# Refining a nanobody interface on a GIY-YIG domain, one trial at a time

The target is a GIY-YIG domain-containing protein from Bacilli, and the sequence shown may be one domain of it: MIAMNPLIREKLLLLPELPGCYLMEDLSGNVISVGKAKRLKRRVHSYFTGMHHPKTAKLVSEISNFTFIVTSSNVDALILEMHLIKRYRPKFNRLLKDDISSHPD

The binder is a nanobody, and this starting design is the first template: QVQLQESGGGLVQAGGSLRLSCAASGTDISDDIAGWYRQAPGKEREFVATIISDSLLLYADSVKGRFTISRDNAKNTVYLQMNSLKPEDTAVYYCAVLLLGRHPRLYWGQGTQVTVSS

Predicted complex (target, then binder):
Amino acid sequence: MIAMNPLIREKLLLLPELPGCYLMEDLSGNVISVGKAKRLKRRVHSYFTGMHHPKTAKLVSEISNFTFIVTSSNVDALILEMHLIKRYRPKFNRLLKDDISSHPD
Amino acid sequence: QVQLQESGGGLVQAGGSLRLSCAASGTDISDDIAGWYRQAPGKEREFVATIISDSLLLYADSVKGRFTISRDNAKNTVYLQMNSLKPEDTAVYYCAVLLLGRHPRLYWGQGTQVTVSS
Repeated sequence: MIAMNPLIREKLLLLPELPGCYLMEDLSGNVISVGKAKRLKRRVHSYFTGMHHPKTAKLVSEISNFTFIVTSSNVDALILEMHLIKRYRPKFNRLLKDDISSHPD
Repeated sequence: QVQLQESGGGLVQAGGSLRLSCAASGTDISDDIAGWYRQAPGKEREFVATIISDSLLLYADSVKGRFTISRDNAKNTVYLQMNSLKPEDTAVYYCAVLLLGRHPRLYWGQGTQVTVSS
């Protein structure tokens, strides 16, 4: 069951179809995953719909909030993503480091 | 508590220059990611520039070579130097700061109008 978190539902409506990065937070506010997208709205919505591989499902079960930032291109999103991963060293980016499919876009 | 105050907008002729300022209060933004966005009437807000670090600057293709983002940590202020302005640069310009603390938070300024006449 996807928990009905009104904050998540409201923020999902605000996501644009633009490239950028997102930061997933757990209940304590810790950054647990950072990702990039060519289309932020499509990518972030996908975490809260459909089936997920077991590793991604574990991540999704811990998400309580997210923040996003728009960039001009997918290349710029990649650069920003790398910087944010280095800064936060998120749990699920380390656990999924050898699996590029954790960032399909 | 955290506030971002833009200034420096105005009316300018094509080919002219403006310098936008974004003064932060309530927190030190020296180690954070700052950027500029703009929104023309009837359009979505679009990315202009980001300063990730002093050596890592990102720009929209439409402004490369004309705009420069910079930061003065002593003044807790982010700048956007806009040269060779064109009528299509007309928009409300917004400062944004992603505070990189334990709980990352994105803050926005109120916006400053830039109008470039032909």

Residues are numbered sequentially along each chain. Every complex here is a computer model, and every change in binding is a prediction read from such models, not a laboratory measurement.

## The site and the starting contacts

The target offers three kinds of surface. Its helical residues D76, I79, L80, H83, L84, R87 and Y88 mix greasy side chains with charged ones. Its strands contribute L23, E25, T67, F68, I69 and V70, and its loops add L27 to V31 along with T71 and S72.

In the starting model, the nanobody's CDR2 faces the helices: I52 packs against L80 and H83, L56 against I79, and L58 against D76. CDR3 reaches across the rest. Its L100 and G101 make backbone hydrogen bonds to R87 and Y88, R102 and H103 meet the loop at G29 and N30, P104 nestles among L23, E25, V31 and Y88, and R105 forms a salt bridge with E25. Framework residues Y37 and F47 cover V70, T71 and S72.

Each trial changes one or two binder residues in the current template. A trial with better predicted binding supplies the next template; otherwise the template stays.

## CDR2 and the helical face

Trial 1 makes two replacements, Y59R in CDR2 and L100I in CDR3. Predicted binding is reduced, so the starting design remains the template. At position 59 little changes: tyrosine and arginine alike only graze the target's S72 and D76. At position 100, leucine packs on Y88 while its backbone hydrogen-bonds to R87. Isoleucine packs on both residues, but that hydrogen bond is gone. Its loss may contribute, though the paired design cannot show which replacement matters.

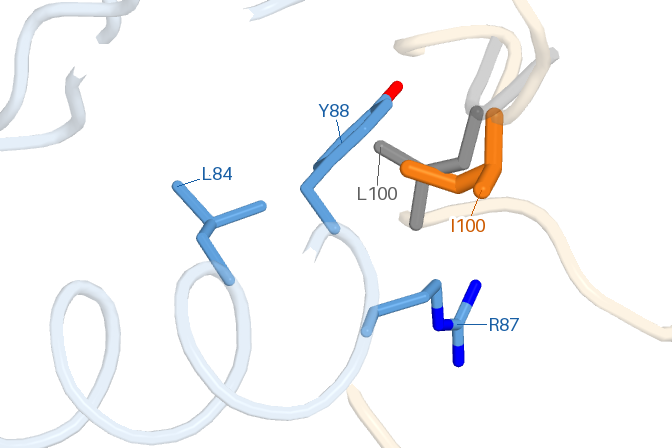
Close-up of L100I, with the old side chain in gray, the new one in orange and the target's L84, R87 and Y88 in blue. The close-ups each come from a single predicted structure, whose polar contacts are dashed; the text counts only contacts that most of the models share.

Trial 2 makes a single replacement in CDR2, S53T. Predicted binding is improved, and T53 enters the template. The serine has no lasting contact with the target, whereas the threonine lightly touches H83. Elsewhere, the backbone of the binder's L100 gains a hydrogen bond to Y88. Threonine is slightly larger than serine, and that extra bulk probably helps it reach H83.

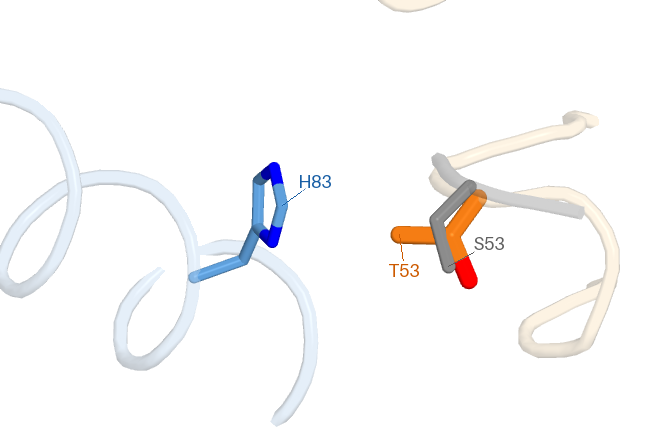
Close-up of S53T beside the target's H83.

Trial 3 replaces another CDR2 residue, with L58R. Predicted binding is reduced, and L58 stays in the template. The leucine packs on D76 and I79. The arginine gains a salt bridge with D76 and still packs there, but gives up I79. The model also loses the L100 backbone bond to Y88 and the packing of P104 on E25. Opposite charges do attract, yet here the new pair probably does not repay the lost greasy contact.

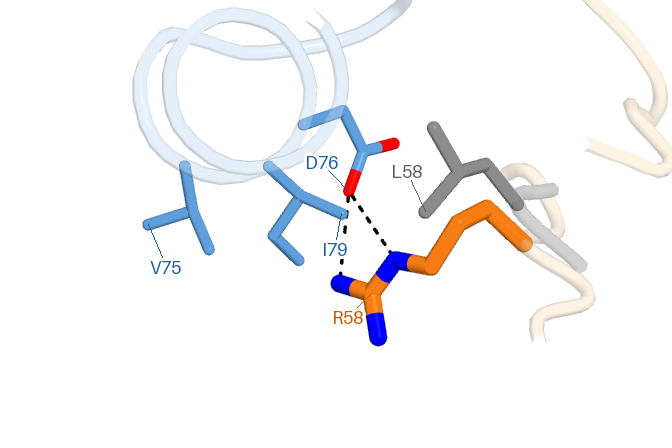
Close-up of L58R with the target's V75, D76 and I79.

## CDR1, CDR3 and the strands

Trial 4 combines I33V in CDR1 with R105D in CDR3. Predicted binding is improved, and both replacements join the template. Isoleucine 33 only skims I69, L80, H83 and L84, while valine packs on L80. Arginine 105 has a salt bridge with E25; aspartate gives that up and lightly touches T67. The binder's H103 now hydrogen-bonds to E25 and pairs with G29 backbone to backbone. Against this, L100 loses its backbone bonds to R87 and Y88, and P104 no longer packs on E25. The new H103 bond may offset the lost salt bridge, but the two replacements cannot be credited separately.

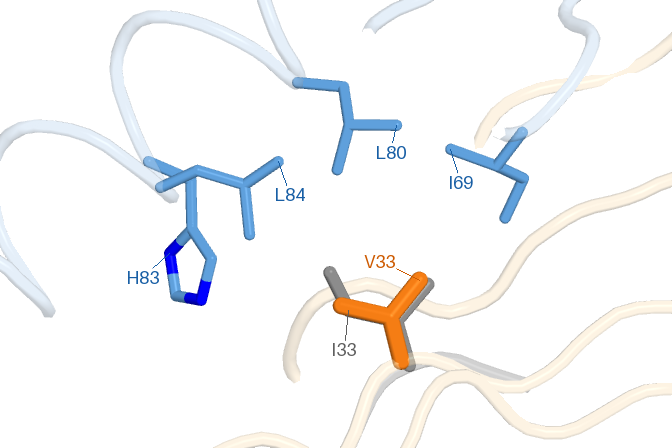
Close-up of I33V with the target's I69, L80, H83 and L84.

Trial 5 changes CDR3 twice, with L98H and G101S. Predicted binding is sharply reduced, and the template is kept. There, L98 packs on I69, a greasy strand residue, and the backbone of G101 hydrogen-bonds to Y88. For the variant, the model finds no placement reliable enough to read new contacts from. Histidine is more polar than leucine and probably suits I69 less well, but the serine could equally be involved.

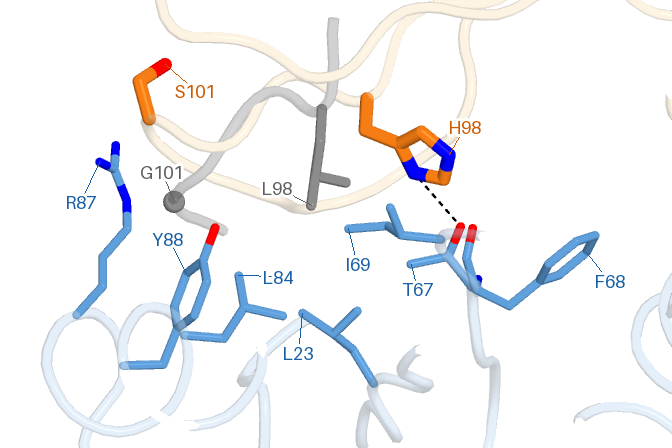
Close-up of L98H and G101S with the target's L23, T67, F68, I69, L84, R87 and Y88.

Trial 6 pairs L98H with a different CDR3 replacement, L106F. Predicted binding again falls by a wide margin, so both leucines remain. L98 has the same packing on I69 to lose, while L106 makes only light contact with T67, F68 and I69. Once more the variant's pose is too uncertain to interpret. L98H is common to this trial and the previous one, which casts suspicion on it; without a trial of L98H alone, it remains only a suspicion.

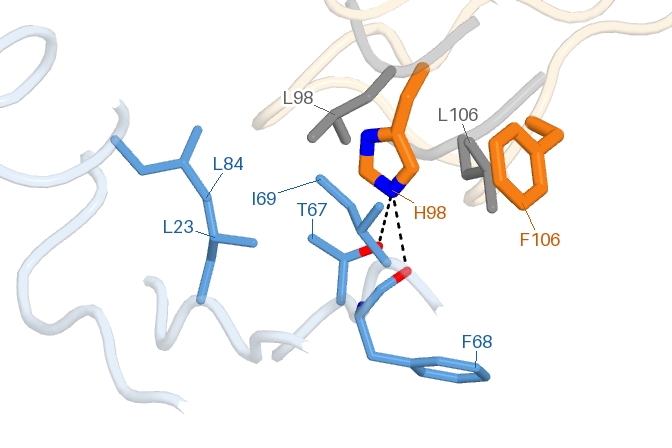
Close-up of L98H and L106F with the target's L23, T67, F68, I69 and L84.

## Position 58 and the CDR3 tip

Trial 7 joins L58N in CDR2 to R102L in CDR3. The predicted binding is greatly reduced, and neither replacement is carried forward. In the template, L58 packs on D76 and I79, and the side chain of R102 hydrogen-bonds to the backbone of S28 while packing on G29. The variant has no dependable modelled pose. Asparagine is smaller and more polar than leucine, so it probably covers I79 poorly, though R102L may also contribute.

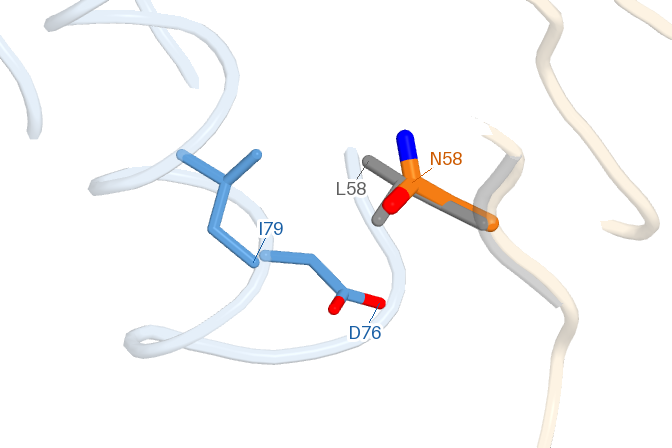
Close-up of L58N, laid onto the earlier design's pose, with the target's D76 and I79.

Trial 8 tests two modest changes in CDR3, G101A and L106I. Even so, predicted binding is strongly reduced, and the template is unchanged. Alanine 101 keeps the backbone bond to Y88, and isoleucine 106 packs on T67 and I69, which leucine only brushes. L98 also gains packing on L23, L100 a backbone bond to R87, and P104 packing on E25. What disappears is H103's pair of hydrogen bonds, to E25 and to G29. That loss may matter, but the contact list as a whole does not account for so large a drop.

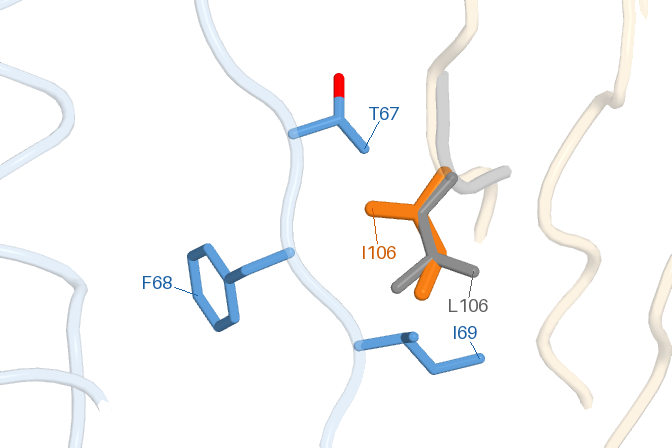
Close-up of L106I with the target's T67, F68 and I69.

Trial 9 combines V33I, which restores the original CDR1 residue, with L58K in CDR2. Predicted binding drops steeply; the template keeps V33 and L58. Isoleucine 33 returns to grazing I69, L80, H83 and L84 instead of packing on L80. Lysine 58 forms a salt bridge with D76 but loses I79, as arginine does there. L100 gains a backbone bond to R87 and P104 packs on E25, while L100 leaves L84 and H103 loses its bonds to E25 and G29. Swapping greasy packing for charge at position 58 is a likely part of the cost, not a proven one.

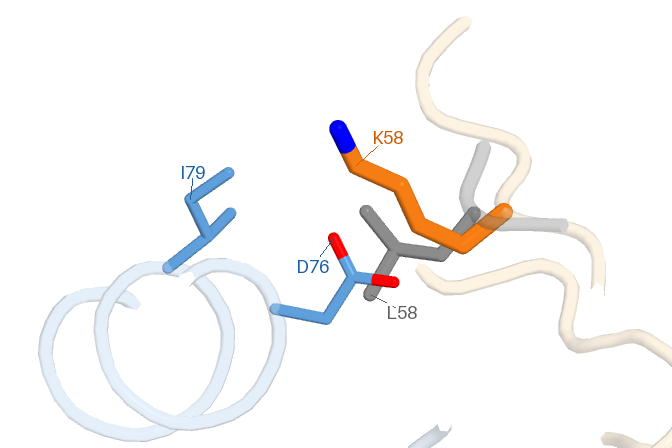
Close-up of L58K with the target's D76 and I79.

Trial 10 introduces L58Y in CDR2 and P104D in CDR3. Predicted binding is reduced by a large margin, and the template stays put. Its P104 packs on L23 and V31, and its backbone hydrogen-bonds to T67; L58 covers D76 and I79. No trustworthy pose emerges for the variant. A charged aspartate is probably a poor match for greasy L23 and V31, but the tyrosine arrives at the same time.

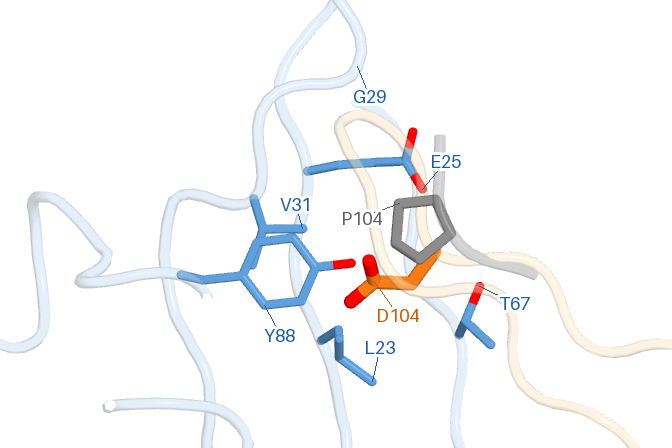
Close-up of P104D, laid onto the earlier design's pose, with the target's L23, E25, G29, V31, T67 and Y88.

## CDR2 at the helices, CDR3 at the loops

Trial 11 makes one replacement, T53Y in CDR2. Predicted binding is severely reduced, and T53 is retained. Threonine touches H83 only lightly, so little direct contact is at stake. The tyrosine variant has no pose that can be read with confidence. Since this replacement stands alone, the drop belongs to it; the likely reason is size, with a bulky ring taking the place of a small side chain.

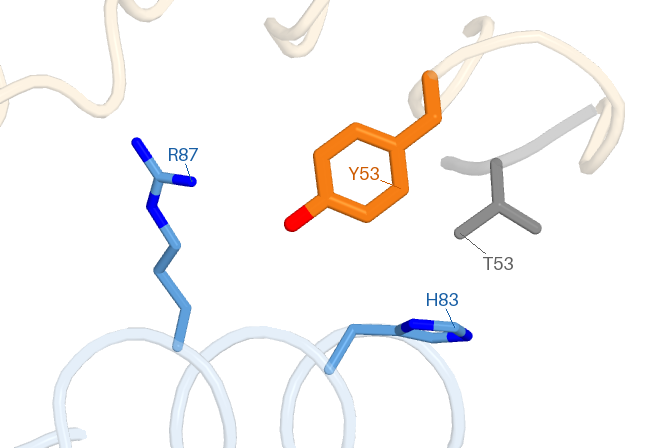
Close-up of T53Y with the target's H83 and R87.

Trial 12 pairs L58F in CDR2 with P104I in CDR3. Predicted binding is again far lower, and the template holds. Both newcomers are greasy, like the residues they replace, which pack on D76 and I79 at one end and on L23 and V31 at the other. The model cannot settle the variant into a dependable pose. Polarity is therefore an unlikely culprit, and shape may matter at one or both positions.

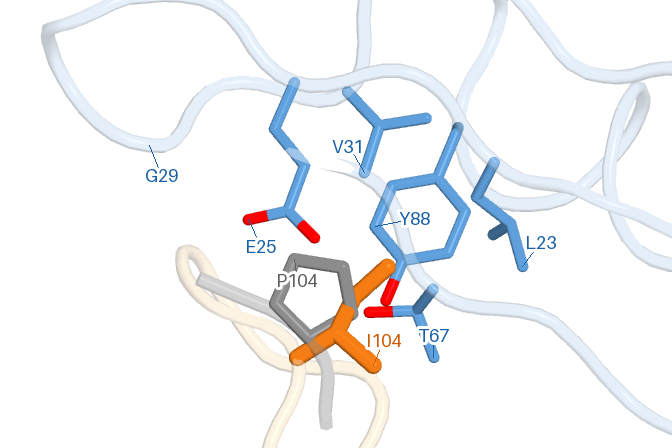
Close-up of P104I with the target's L23, E25, G29, V31, T67 and Y88.

Trial 13 makes the single CDR3 replacement R102N. Predicted binding is essentially unchanged, so the template keeps R102. The arginine packs on G29, and its side chain hydrogen-bonds to the backbone of S28. Asparagine merely touches S28, G29 and N30, but H103's side chain picks up a hydrogen bond to the backbone of S28. That gain may balance the loss.

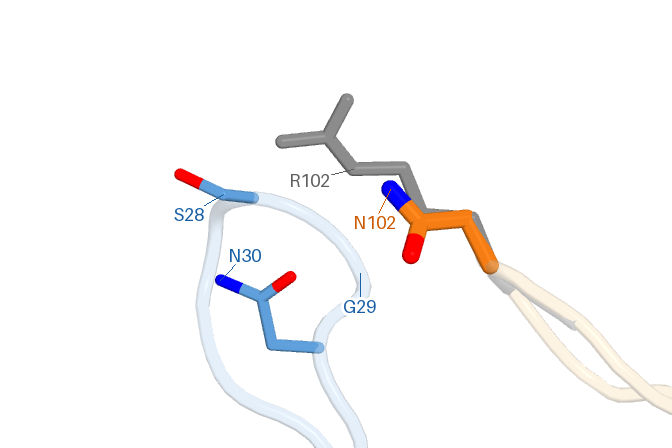
Close-up of R102N with the target's S28, G29 and N30.

Trial 14 puts L58K in CDR2 together with D105Q in CDR3. Predicted binding is heavily reduced, and both template residues remain. L58 packs on D76 and I79, while D105 only brushes T67. The variant's placement is too unsure to say what either new side chain touches. Lysine probably fails to replace leucine's greasy contact with I79, although glutamine's share is unknown.

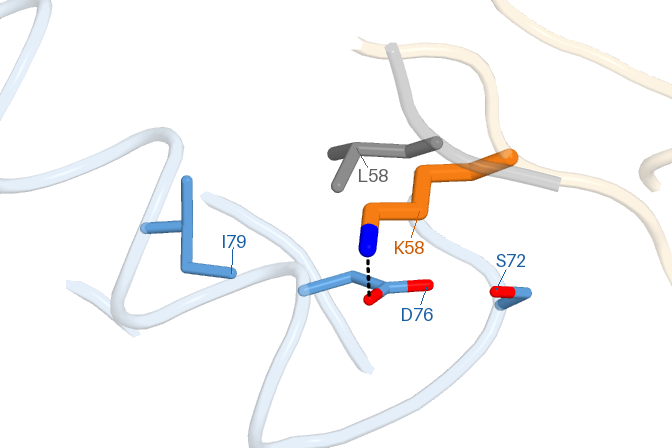
Close-up of L58K with the target's S72, D76 and I79.

## Along CDR3 and back to CDR1

Trial 15 makes two replacements in CDR3, L99R and R102K. Predicted binding is improved, and both enter the template. Leucine 99 barely meets Y88, and arginine has no lasting contact at all. At position 102, lysine still packs on G29 but gives up the hydrogen bond to the backbone of S28. On paper, then, contacts are lost, and they do not explain the gain. Nor can it be assigned to one replacement.

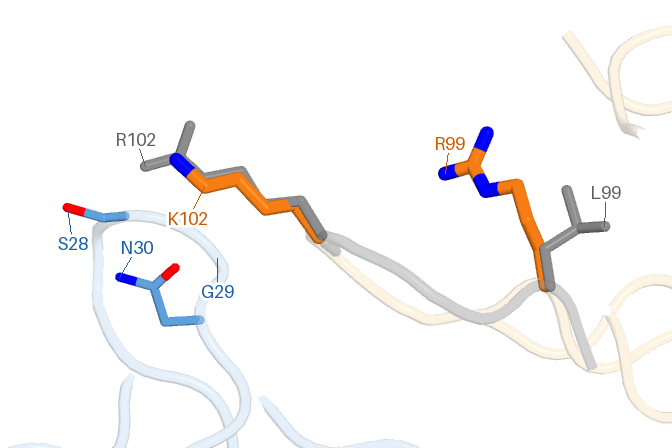
Close-up of R102K and L99R with the target's S28, G29 and N30.

Trial 16 brings two aromatic rings into CDR3, L100Y and P104F. Predicted binding is drastically reduced, and the template is not altered. L100 packs on L84, R87 and Y88; P104 packs on L23 and V31 and makes its backbone bond to T67. The variant yields no reliable pose. Two larger side chains may be too much for the space available, but the trial cannot tell them apart.

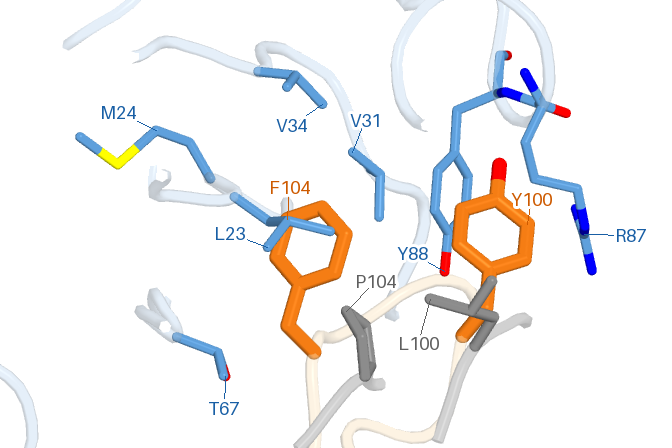
Close-up of P104F and L100Y, laid onto the earlier design's pose, with the target's L23, M24, V31, V34, T67, R87 and Y88.

Trial 17 isolates position 104 with P104R. Predicted binding is reduced by a wide margin, and the proline stays. It packs on L23 and V31, with a backbone hydrogen bond to T67, and no confident arrangement is found for the arginine. Here the loss can be pinned on a single replacement. A long, charged side chain is probably unsuited to the greasy pair L23 and V31, even with the acidic E25 nearby.

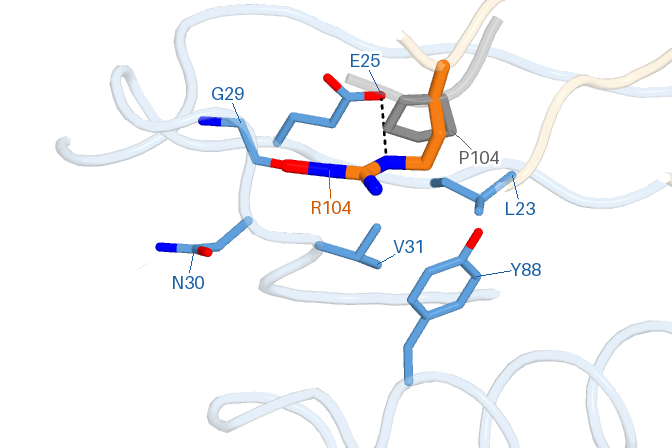
Close-up of P104R with the target's L23, E25, G29, N30, V31 and Y88.

Trial 18 combines L58Q in CDR2 with L100Y in CDR3. Predicted binding is reduced, though less severely than in the previous trial, and the template stands. Glutamine's side chain hydrogen-bonds to the backbone of D76 and packs there, but leaves I79. Tyrosine 100 hydrogen-bonds through its side chain to the backbone of R87 and packs on R87 and Y88, but leaves L84. The binder's D31 gains a salt bridge and a backbone bond with R87. Meanwhile L98 shifts from I69 to L23, P104 leaves L23, and H103 loses E25. The new polar contacts probably do not make up for the greasy packing given up.

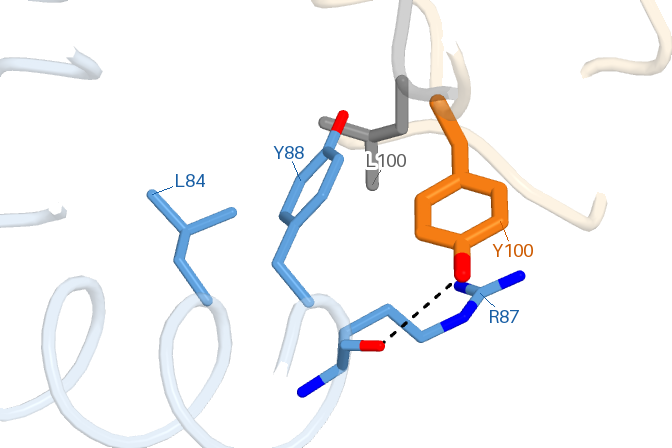
Close-up of L100Y with the target's L84, R87 and Y88.

Trial 19 joins V33A in CDR1 to H103Y in CDR3. Predicted binding is markedly reduced, by a large step, and the template is retained. Valine packs on L80; the smaller alanine has no steady contact. Tyrosine 103 keeps the backbone pairing with G29, packs on S28 and G29, and hydrogen-bonds to the backbone of S28, but loses histidine's bond to E25. P104 gains E25, while K102 no longer packs on G29. Alanine is probably too small to reach L80, yet the tyrosine may share the blame.

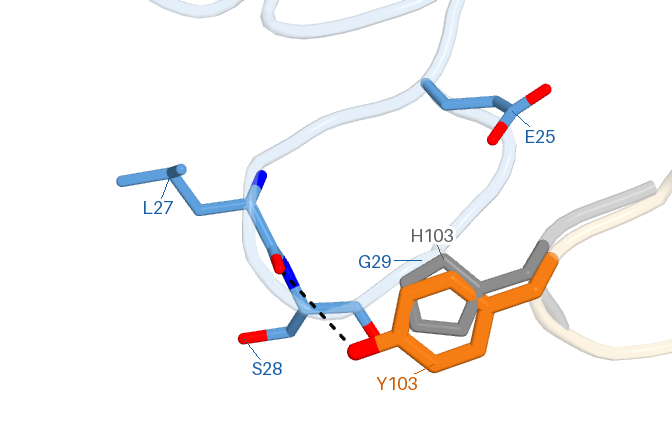
Close-up of H103Y with the target's E25, L27, S28 and G29.

## The final template

The best design overall is the template set by trial 15, which differs from the start by I33V, S53T, L99R, R102K and R105D. Its predicted binding is far better than the starting design's, and its interface is modelled with confidence: QVQLQESGGGLVQAGGSLRLSCAASGTDISDDVAGWYRQAPGKEREFVATIITDSLLLYADSVKGRFTISRDNAKNTVYLQMNSLKPEDTAVYYCAVLRLGKHPDLYWGQGTQVTVSS

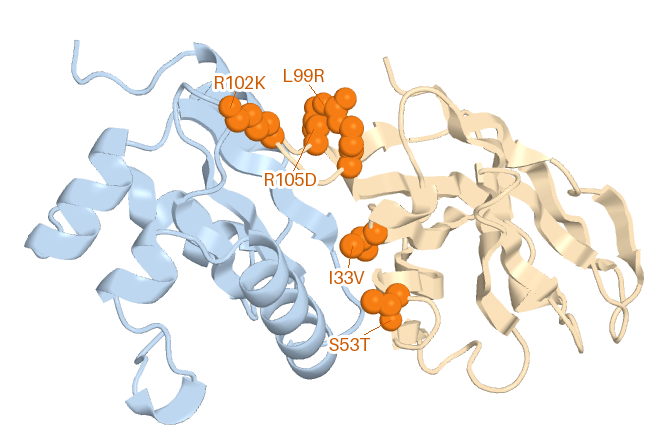
The whole final complex, with the target in pale blue, the binder in pale orange and the side chains that differ from the start as orange spheres.

## What this target wants from a binder

The predictions favor greasy side chains facing the target's helices. Leucine at position 58 is the clearest case: arginine alone reduces predicted binding, and asparagine, lysine, tyrosine, phenylalanine and glutamine all sit in weaker pairs. A salt bridge or hydrogen bond to D76 does not rescue the loss of I79. Leucine is also favored at 100, against L84, R87 and Y88, though isoleucine and tyrosine are tried there only in company.

Position 104 favors proline, set against L23 and V31. Arginine alone fails badly in the predictions, and aspartate, isoleucine and phenylalanine fail in pairs. Position 53 favors something small: threonine improves on serine, while tyrosine is predicted to be far worse. Valine at 33 is the best supported choice for meeting L80, and leucine at 98 for meeting I69, but the evidence for both comes from paired replacements.

Near the loop at G29, position 102 is more forgiving. Asparagine matches arginine, and lysine belongs to an improved pair, though leucine appears in a much weaker one. Histidine at 103, able to bond with E25 and G29, is worth keeping, with the caution that its only replacement is tested alongside another. The predictions also advise against disturbing G101 and L106, again on paired evidence. The gains that include R105D and L99R carry a final lesson: losing a visible contact does not always reduce predicted binding, so a contact list guides the next trial but does not decide it.